# An antibody Fv against a VbhA domain protein

The surface this Fv covers, on an antitoxin VbhA domain-containing protein from Cyanobacteriota, has two parts: a helical face where hydrophobic and charged side chains mingle, and a short strand leading to a C-terminal tryptophan. The structures, and every verdict on whether binding improves, declines or holds steady, are computational predictions rather than measurements.

Target: MKISRPNAKNPTAEEIRELEKLKATIERATADGKVTRQELETIKALEWADGKISVQELELYRTLILEKIEKGELEYEW

Starting Fv: VH: QVQLQESGPGLVKPSQTLSLTCSFSGFILSTSWVAVGWIRQPSGKGLEWLAHISRKDKTFYNPSLKSRLTISKDTSKNQVSLKITSVTAADTAVYFCARLRSPDDGLDSWGQGTLVTVSS VL: DIQMTQSTSSLSASVGDRVTITCRASQSISMNLNWYQQKPGKAVKLLIYWASILRSGVPSRFSGSGSGTDYTLTISSLQQEDFATYFCQQTSSNSYTFGQGTKLEIK

The two are predicted to dock like this:
């Protein structure tokens, strides 16, 4: 997966590890082409864990979840 | 080609129950992971979300109106219905049905709307 | 309950203008913001979801931005067919609240 470039500076090693953990969580949740409400809430909780969300985390959510749902590559289970 | 069409009574007297039906094509509620919902717009005013229902009969209601709303589906007819009890003039509006793939993807296909007037 | 405010109810502009329409939430909505276009006699169209993602088939002159409580819809070069009322909608809470709408009129 390609990580979106940050605005003004490169992510730290810890930030990269956190992004890799988030990506792996998303990939597990979406592996069967479907994602549930509970799985999305878990993903969002990881993204907002410290009350903030990075540009890189937003980009992962946008590309791996939202755009795929719009294109029909991923289905949300209500 | 996704299409949704609302049908309703046109005119309803105060205190009665308003019943609306949404018929749709281009997707089948029983075999797709979408929700179908209802939005209304009083004349000259904004849009107000009312309710939506998923294929597994999960229902979601606007909290401010929940006590008066019932949403249901008929999967054999590919239809979704809304009932609003105890109507008043404040319920006069154009009523739309629309499709929702997820809470974050927005209402991606709308019907053209049907006017319902509550008048004695 | 999250209130959505579109402080401008009506806006006049000319073809070719850059137009911005604003939407403010009563509390942070974490990018859970959609933009819709409504024209008389036509089905409502979803333009933008999750604050900035352009729906497939929507012209690239439309864009969305913002975060937290403040969001904007921008039309980079207004066209004749862009006469419409524009609504924002939050999906962060169970009420899925819409703004009151901004009517875009051509001078």
């Amino acid at each position: 997966m390609k990580i979106s470039r940050p605005n003004a500076k490169n992510p730290t090693a810890e930030e990269i590890r956190e992004l890799e953990k988030l990506k792996a969580t998303i990939e597990r949740a979406t592996a069967d082409g479907k994602v549930t409400r509970q799985e999305l809430e878990t993903i969002k909780a990881l993204e907002w864990a410290d009350g903030k969300i990075s540009v890189q985390e937003l980009e992962l959510y946008r590309t791996l979840i939202l755009e795929k749902i719009e294109k029909g590559e991923l289905e949300y289970e209500w | 080609q996704v299409q949704l069409q609302e049908s309703g009574p046109g005119l309803v007297k105060p205190s009665q129950t308003l019943s609306l039906t949404c018929s749709f094509s281009g997707f089948i509620l029983s075999t797709s992971w979408v929700a179908v919902g209802w939005i209304r717009q009083p004349s000259g005013k904004g849009l107000e979300w009312l309710a939506h229902i998923s294929r597994k009969d999960k229902t979601f209601y606007n909290p401010s109106l929940k006590s008066r709303l019932t949403i249901s589906k008929d999967t054999s007819k590919n239809q979704v219905s809304l009932k609003i009890t105890s109507v008043t003039a404040a319920d006069t509006a154009v009523y739309f049905c629309a499709r929702l793939r997820s809470p974050d993807d927005g209402l991606d296909s709308w019907g053209q709307g049907t006017l319902v007037t509550v008048s004695s | 309950d999250i209130q959505m405010t579109q402080s401008t109810s009506s806006l006049s502009a000319s073809v070719g203008d850059r137009v911005t329409i604003t939407c403010r939430a009563s509390q942070s909505i974490s990018m859970n913001l959609n933009w819709y276009q409504q024209k008389p006699g036509k089905a409502v169209k979803l333009l933008i979801y999750w604050a900035s993602i352009l729906r497939s088939g929507v012209p690239s002159r439309f864009s969305g931005s913002g975060s937290g409580t403040d969001y904007t819809l921008t039309i980079s070069s207004l066209q004749q067919e862009d006469f419409a009322t524009y609504f924002c909608q939050q999906t962060s809470s169970n009420s899925y609240t819409f703004g009151q709408g901004t009517k875009l009129e051509i001078k």

Numbering is sequential along each chain. Binder residues carry HC (heavy chain) or LC (light chain), and unprefixed residues are the target's. Initially, the heavy chain surrounds W78 and reaches K44 with CDR-H3, while the light chain lies across the helices. Each candidate is built on and compared with the template, the best design so far.

## 1. HC L100N, HC S102D

With HC L100N and HC S102D, the modelled interaction gets weaker. In the template, these CDR-H3 residues rest against W78 and Y76, respectively. An amide and a carboxylate are probably costly to bury beside those rings, though the candidate cannot be placed reliably enough to check.

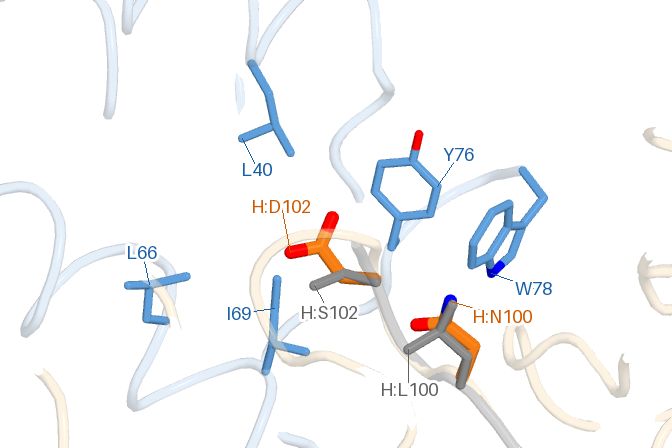
HC L100N and HC S102D near Y76 and W78, with old side chains gray, new ones orange and target residues blue. Each close-up shows one of several predicted models, with close polar atoms joined by dashes; the description keeps to bonds found in a majority of the models.

## 2. HC S102R, HC D104Y

Pairing HC S102R with HC D104Y underperforms in silico. HC D104 normally forms a salt bridge with K44, hydrogen-bonds to Y61 and touches L66. The new arrangement is uncertain, but tyrosine cannot supply that charge, and arginine may crowd the serine's place beside Y76.

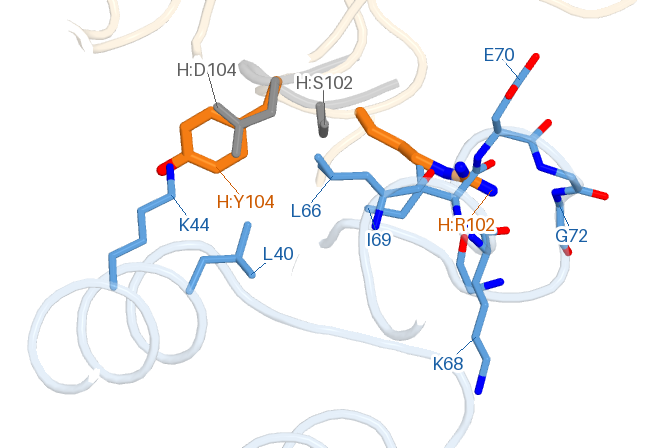
HC S102R and HC D104Y laid onto the template's pose, with K44, L66 and I69.

## 3. HC A35I, HC S102L

HC A35I and HC S102L together weaken the modelled interaction. Small side chains against W78 and Y76 become branched hydrophobic ones, and no dependable pose emerges. Such groups usually suit aromatic neighbours, so I suspect a lack of room.

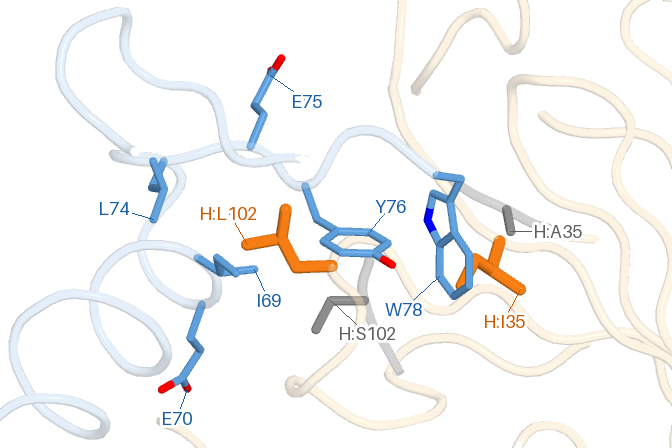
HC A35I and HC S102L superimposed on the template's pose, near Y76 and W78.

## 4. HC F60S, HC L100R, LC N94V

The combination of HC F60S, HC L100R and LC N94V underperforms in silico. Both heavy-chain positions line the W78 site, whereas LC N94 only grazes R37. Removing a ring and adding a charge plausibly spoils that lining, although the new contacts are unresolved.

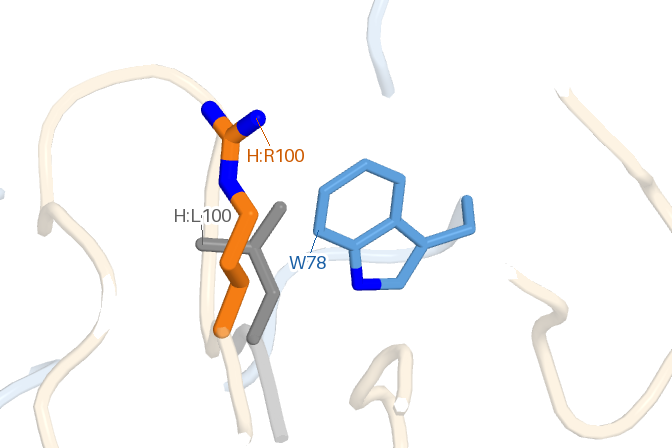
HC L100R beside W78.

## 5. HC D104Y, LC I53L

HC D104Y returns with LC I53L, and the modelled interaction is weaker. LC I53, in CDR-L2, leans on R62 and L66. Leucine is a conservative replacement, so the lost charge opposite K44 is the likelier cause, but there is no trustworthy complex to inspect.

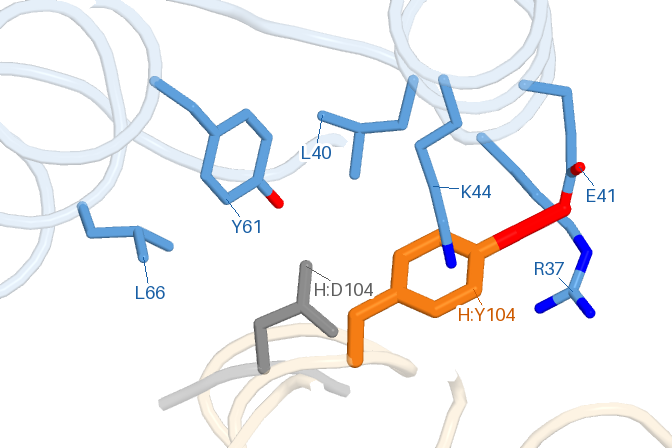
HC D104Y among L40, K44, Y61 and L66.

## 6. HC R101L, LC S30F

With HC R101L and LC S30F, the modelled interaction gets stronger. Leucine stays against I69 but gives up hydrogen bonds to the backbone of I69 and E70, and a main-chain bond to W78 also goes. In CDR-L1, phenylalanine keeps the W48 contact and adds M1, while HC S102 picks up I69. The added nonpolar contact may outweigh the lost bonds. Both mutations enter the template.

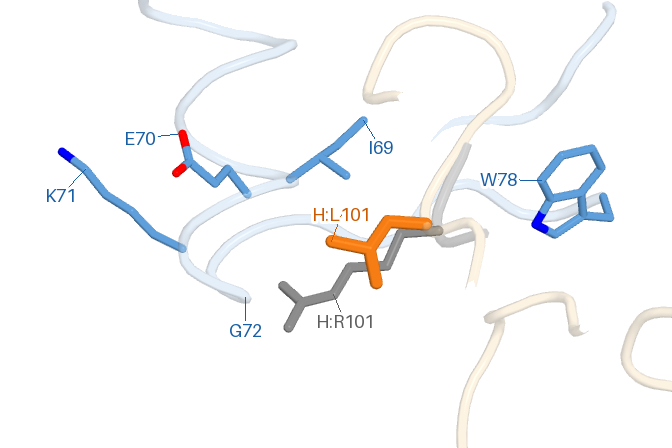
HC R101L with I69, E70 and W78.

## 7. HC A35D, LC F30S

Introducing HC A35D with the reversion LC F30S makes the modelled interaction much weaker. No convincing pose remains. A carboxylate is probably unwelcome against W78, and serine lacks the ring that spanned M1 and W48, so both chains may suffer.

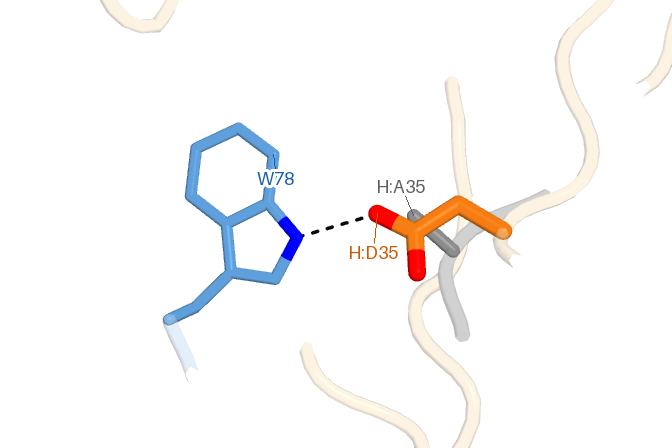
HC A35D beside W78.

## 8. HC A35M, HC H52Y, HC S102M

This candidate carries HC A35M, HC H52Y and HC S102M, and it underperforms badly in silico. The first two positions touch W78 in the template, and the third meets I69 and Y76. Every side chain grows, which suggests overfilling, though the resulting geometry is uncertain.

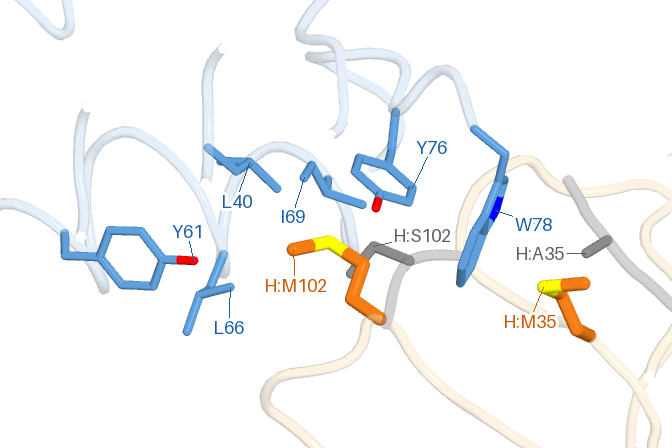
HC A35M and HC S102M near I69, Y76 and W78.

## 9. HC S102W, LC Y49L

HC S102W plus LC Y49L sharply weakens the modelled interaction. LC Y49, a framework residue, lies against L66 and E70 and hydrogen-bonds to the latter, which a leucine side chain cannot do. Tryptophan may also be too large between I69 and Y76. The model settles on no clear placement.

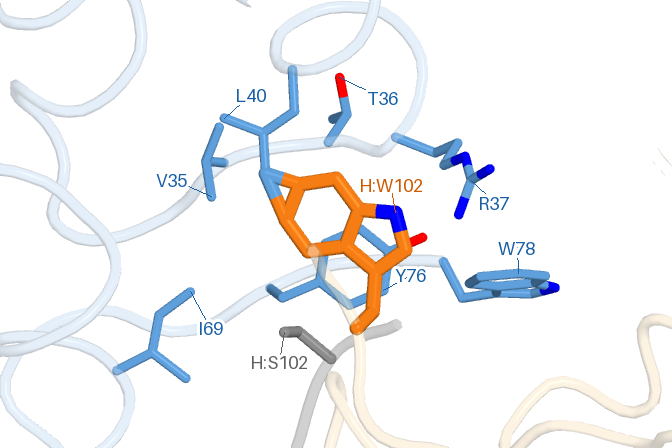
HC S102W with L40, I69, Y76 and W78.

## 10. HC D105S, LC F30W

HC D105S plus LC F30W makes the modelled interaction much stronger. The larger indole retains M1 and W48 and reaches G51, while serine only brushes I69, where aspartate had packed. Removing an acid from beside that hydrophobic residue could help, but the two effects cannot be separated.

Elsewhere, HC W33 gains a backbone hydrogen bond to E75 and packing against W78, while HC S102 leaves I69 and LC S56 loses a hydrogen bond to E70. This candidate becomes the template.

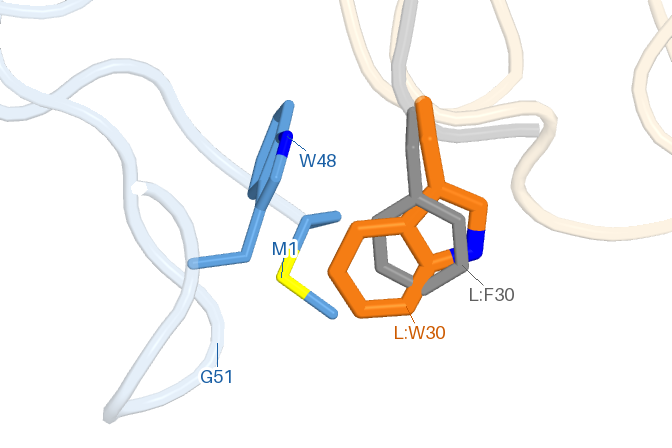
LC F30W with M1, W48 and G51.

## 11. HC S54I, LC R55M

With HC S54I and LC R55M, the Fv underperforms by a wide margin in silico. HC S54, in CDR-H2, sits against W78, whereas LC R55 hardly meets E70. Crowding of the tryptophan is a reasonable guess, with no reliable pose to confirm it.

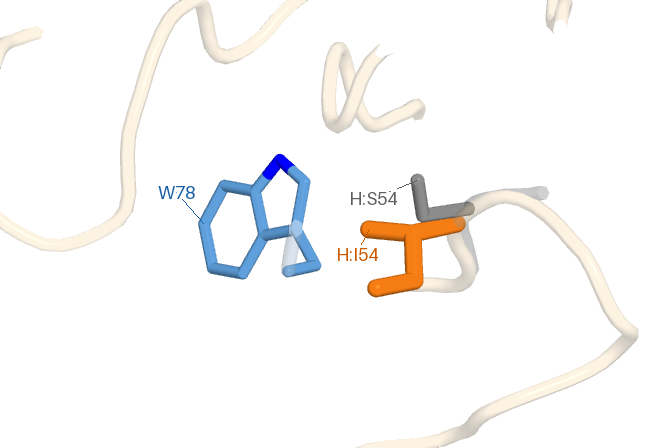
HC S54I laid onto the template's pose beside W78.

## 12. HC S54L, HC D104I

Combining HC S54L and HC D104I leaves the modelled interaction far weaker. Leucine adds bulk at the W78 site, and isoleucine can reproduce neither the K44 salt bridge nor the Y61 hydrogen bond. Either could explain why the Fv finds no well-defined position.

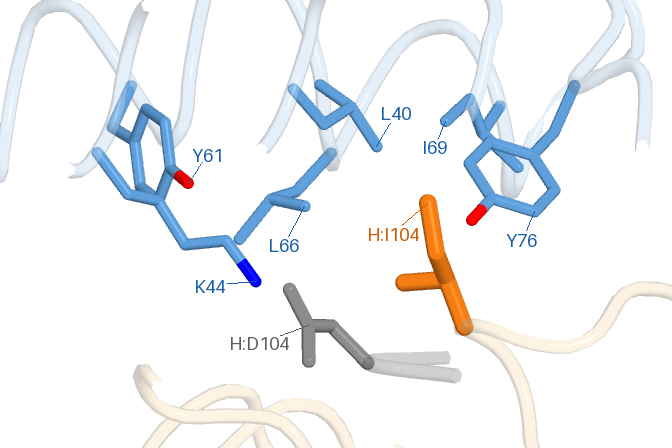
HC D104I near K44, Y61 and L66.

## 13. HC W33S, LC R55A

HC W33S with LC R55A underperforms heavily in silico. The CDR-H1 tryptophan had covered E75, E77 and W78, with backbone hydrogen bonds to E75 and W78. Serine touches and hydrogen-bonds to E75 alone. LC A55 remains marginal at E70, so lost strand coverage seems the larger problem. HC D104 also slips off L66, and LC W30 off G51.

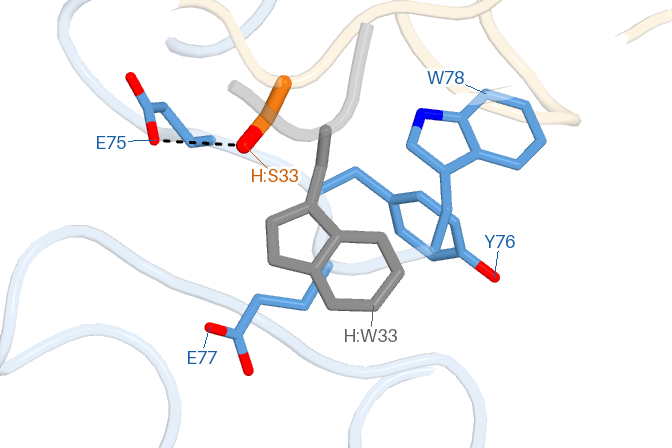
HC W33S along E75, Y76, E77 and W78.

## 14. HC L101D, HC D104Y

After HC L101D and HC D104Y, the modelled interaction gets much weaker. CDR-H3 loses the acid that paired with K44 and acquires one where leucine met I69, close to the acidic E70. That looks like misplaced charge, though the new contacts cannot be established.

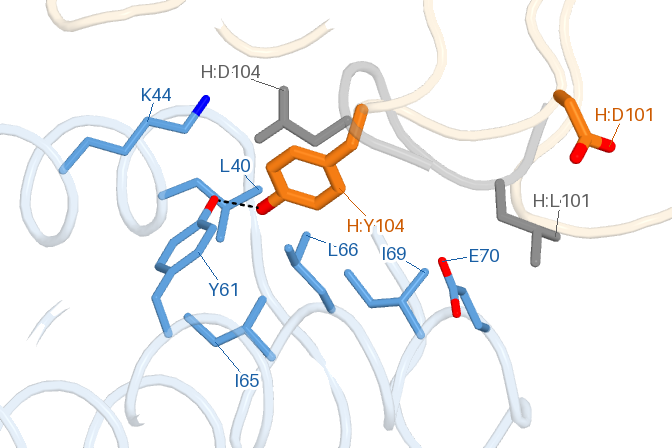
HC L101D and HC D104Y with K44, Y61, I69 and E70.

## 15. HC S32V, LC Y49L, LC I53L

Together, HC S32V, LC Y49L and LC I53L greatly weaken the modelled interaction. The pose shifts: LC L49 loses E70 and only skims L66, LC L53 trades L66 for L58, and HC V32 loses the serine's faint touch on E75. HC W33 gives up E77 and its backbone hydrogen bonds. New salt bridges, from HC K56 to E75 and HC R99 to E70, apparently cannot compensate.

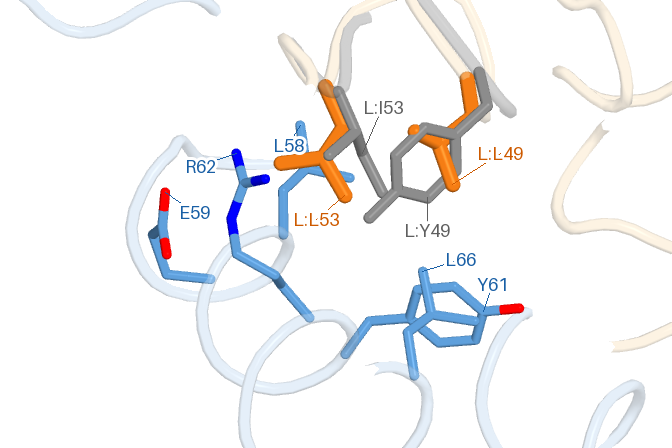
LC Y49L and LC I53L near L58, R62 and L66, with the template laid onto the new pose.

## 16. HC W33S, HC D104Y

The candidate with HC W33S and HC D104Y underperforms in silico. Serine holds E75 and a backbone hydrogen bond to W78 but loses E77, and tyrosine abandons K44, Y61 and L66 for L40. HC H52 leaves W78, and LC W30 leaves G51. Added contacts from HC S102 to I69, LC I53 to E67 and LC S56 to E70 may explain why the setback is milder than in candidate 13.

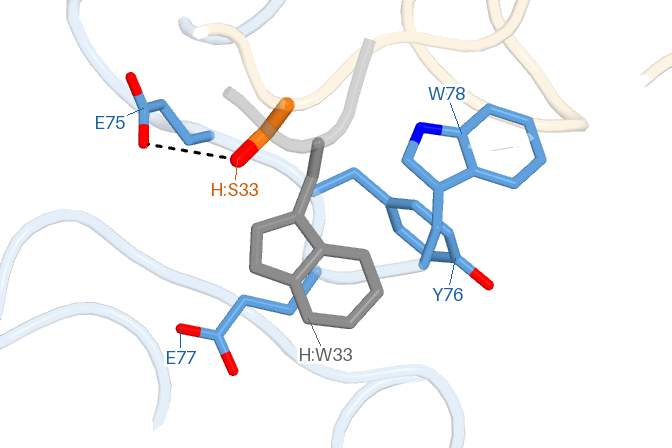
HC W33S beside E75, E77 and W78.

## 17. HC S32T, HC L101R, LC W30F

The candidate with HC S32T, HC L101R and LC W30F outperforms the template in silico. The restored arginine lies against I69 and E70 and again hydrogen-bonds to their backbone. Phenylalanine keeps M1 and W48 without G51, and threonine, like serine, scarcely reaches E75. The arginine's bonds are a tempting explanation, but candidate 6 improved while losing them, so their value is unsettled. All three mutations are kept.

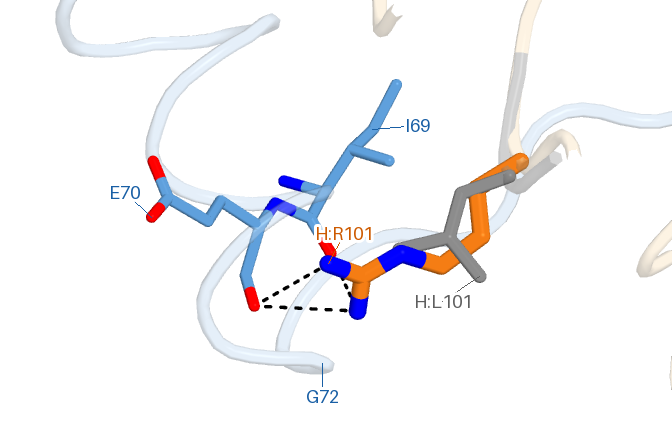
HC L101R with I69, E70 and G72.

## What the predictions favor

Candidate 17 is the best overall, with a modelled interaction far stronger than the starting Fv's. Its net mutations are HC S32T, HC D105S and LC S30F.

Final Fv: VH: QVQLQESGPGLVKPSQTLSLTCSFSGFILSTTWVAVGWIRQPSGKGLEWLAHISRKDKTFYNPSLKSRLTISKDTSKNQVSLKITSVTAADTAVYFCARLRSPDSGLDSWGQGTLVTVSS VL: DIQMTQSTSSLSASVGDRVTITCRASQSIFMNLNWYQQKPGKAVKLLIYWASILRSGVPSRFSGSGSGTDYTLTISSLQQEDFATYFCQQTSSNSYTFGQGTKLEIK

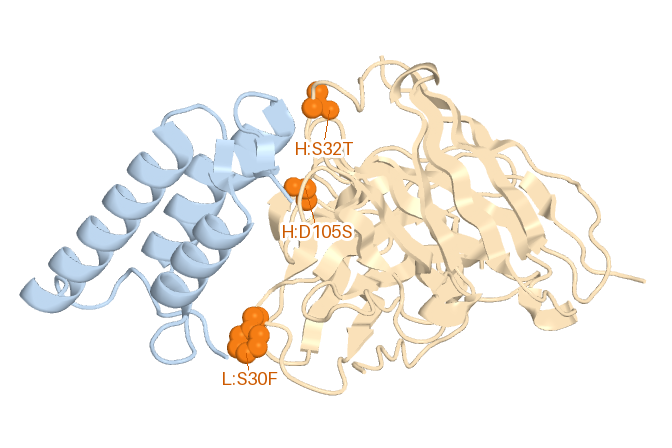
The final complex, with the target pale blue, the Fv pale orange and side chains that differ from the start as orange spheres.

The final interface is confidently predicted, but mutations always came in groups, so preferences at single positions are inferences. The predictions favor a snug site around W78: a broad aromatic at HC W33, a lining of HC H52, HC F60, HC L100 and HC P103, and small residues at HC A35 and HC S54. HC S102, beside Y76, is also best left small and neutral.

On the helices, they favor aspartate at HC 104 for K44 and Y61, tyrosine at LC 49 for E70, and the hydrophobic cover of LC W50 and LC I53 over L66. An aromatic at LC 30 suits M1 and W48. Near I69, arginine or leucine serves at HC 101, and neutral serine at HC 105 accompanies the best results. The changes to avoid are added bulk or buried charge around Y76 and W78, trimming the aromatics that cover the target, and removing the acid opposite K44.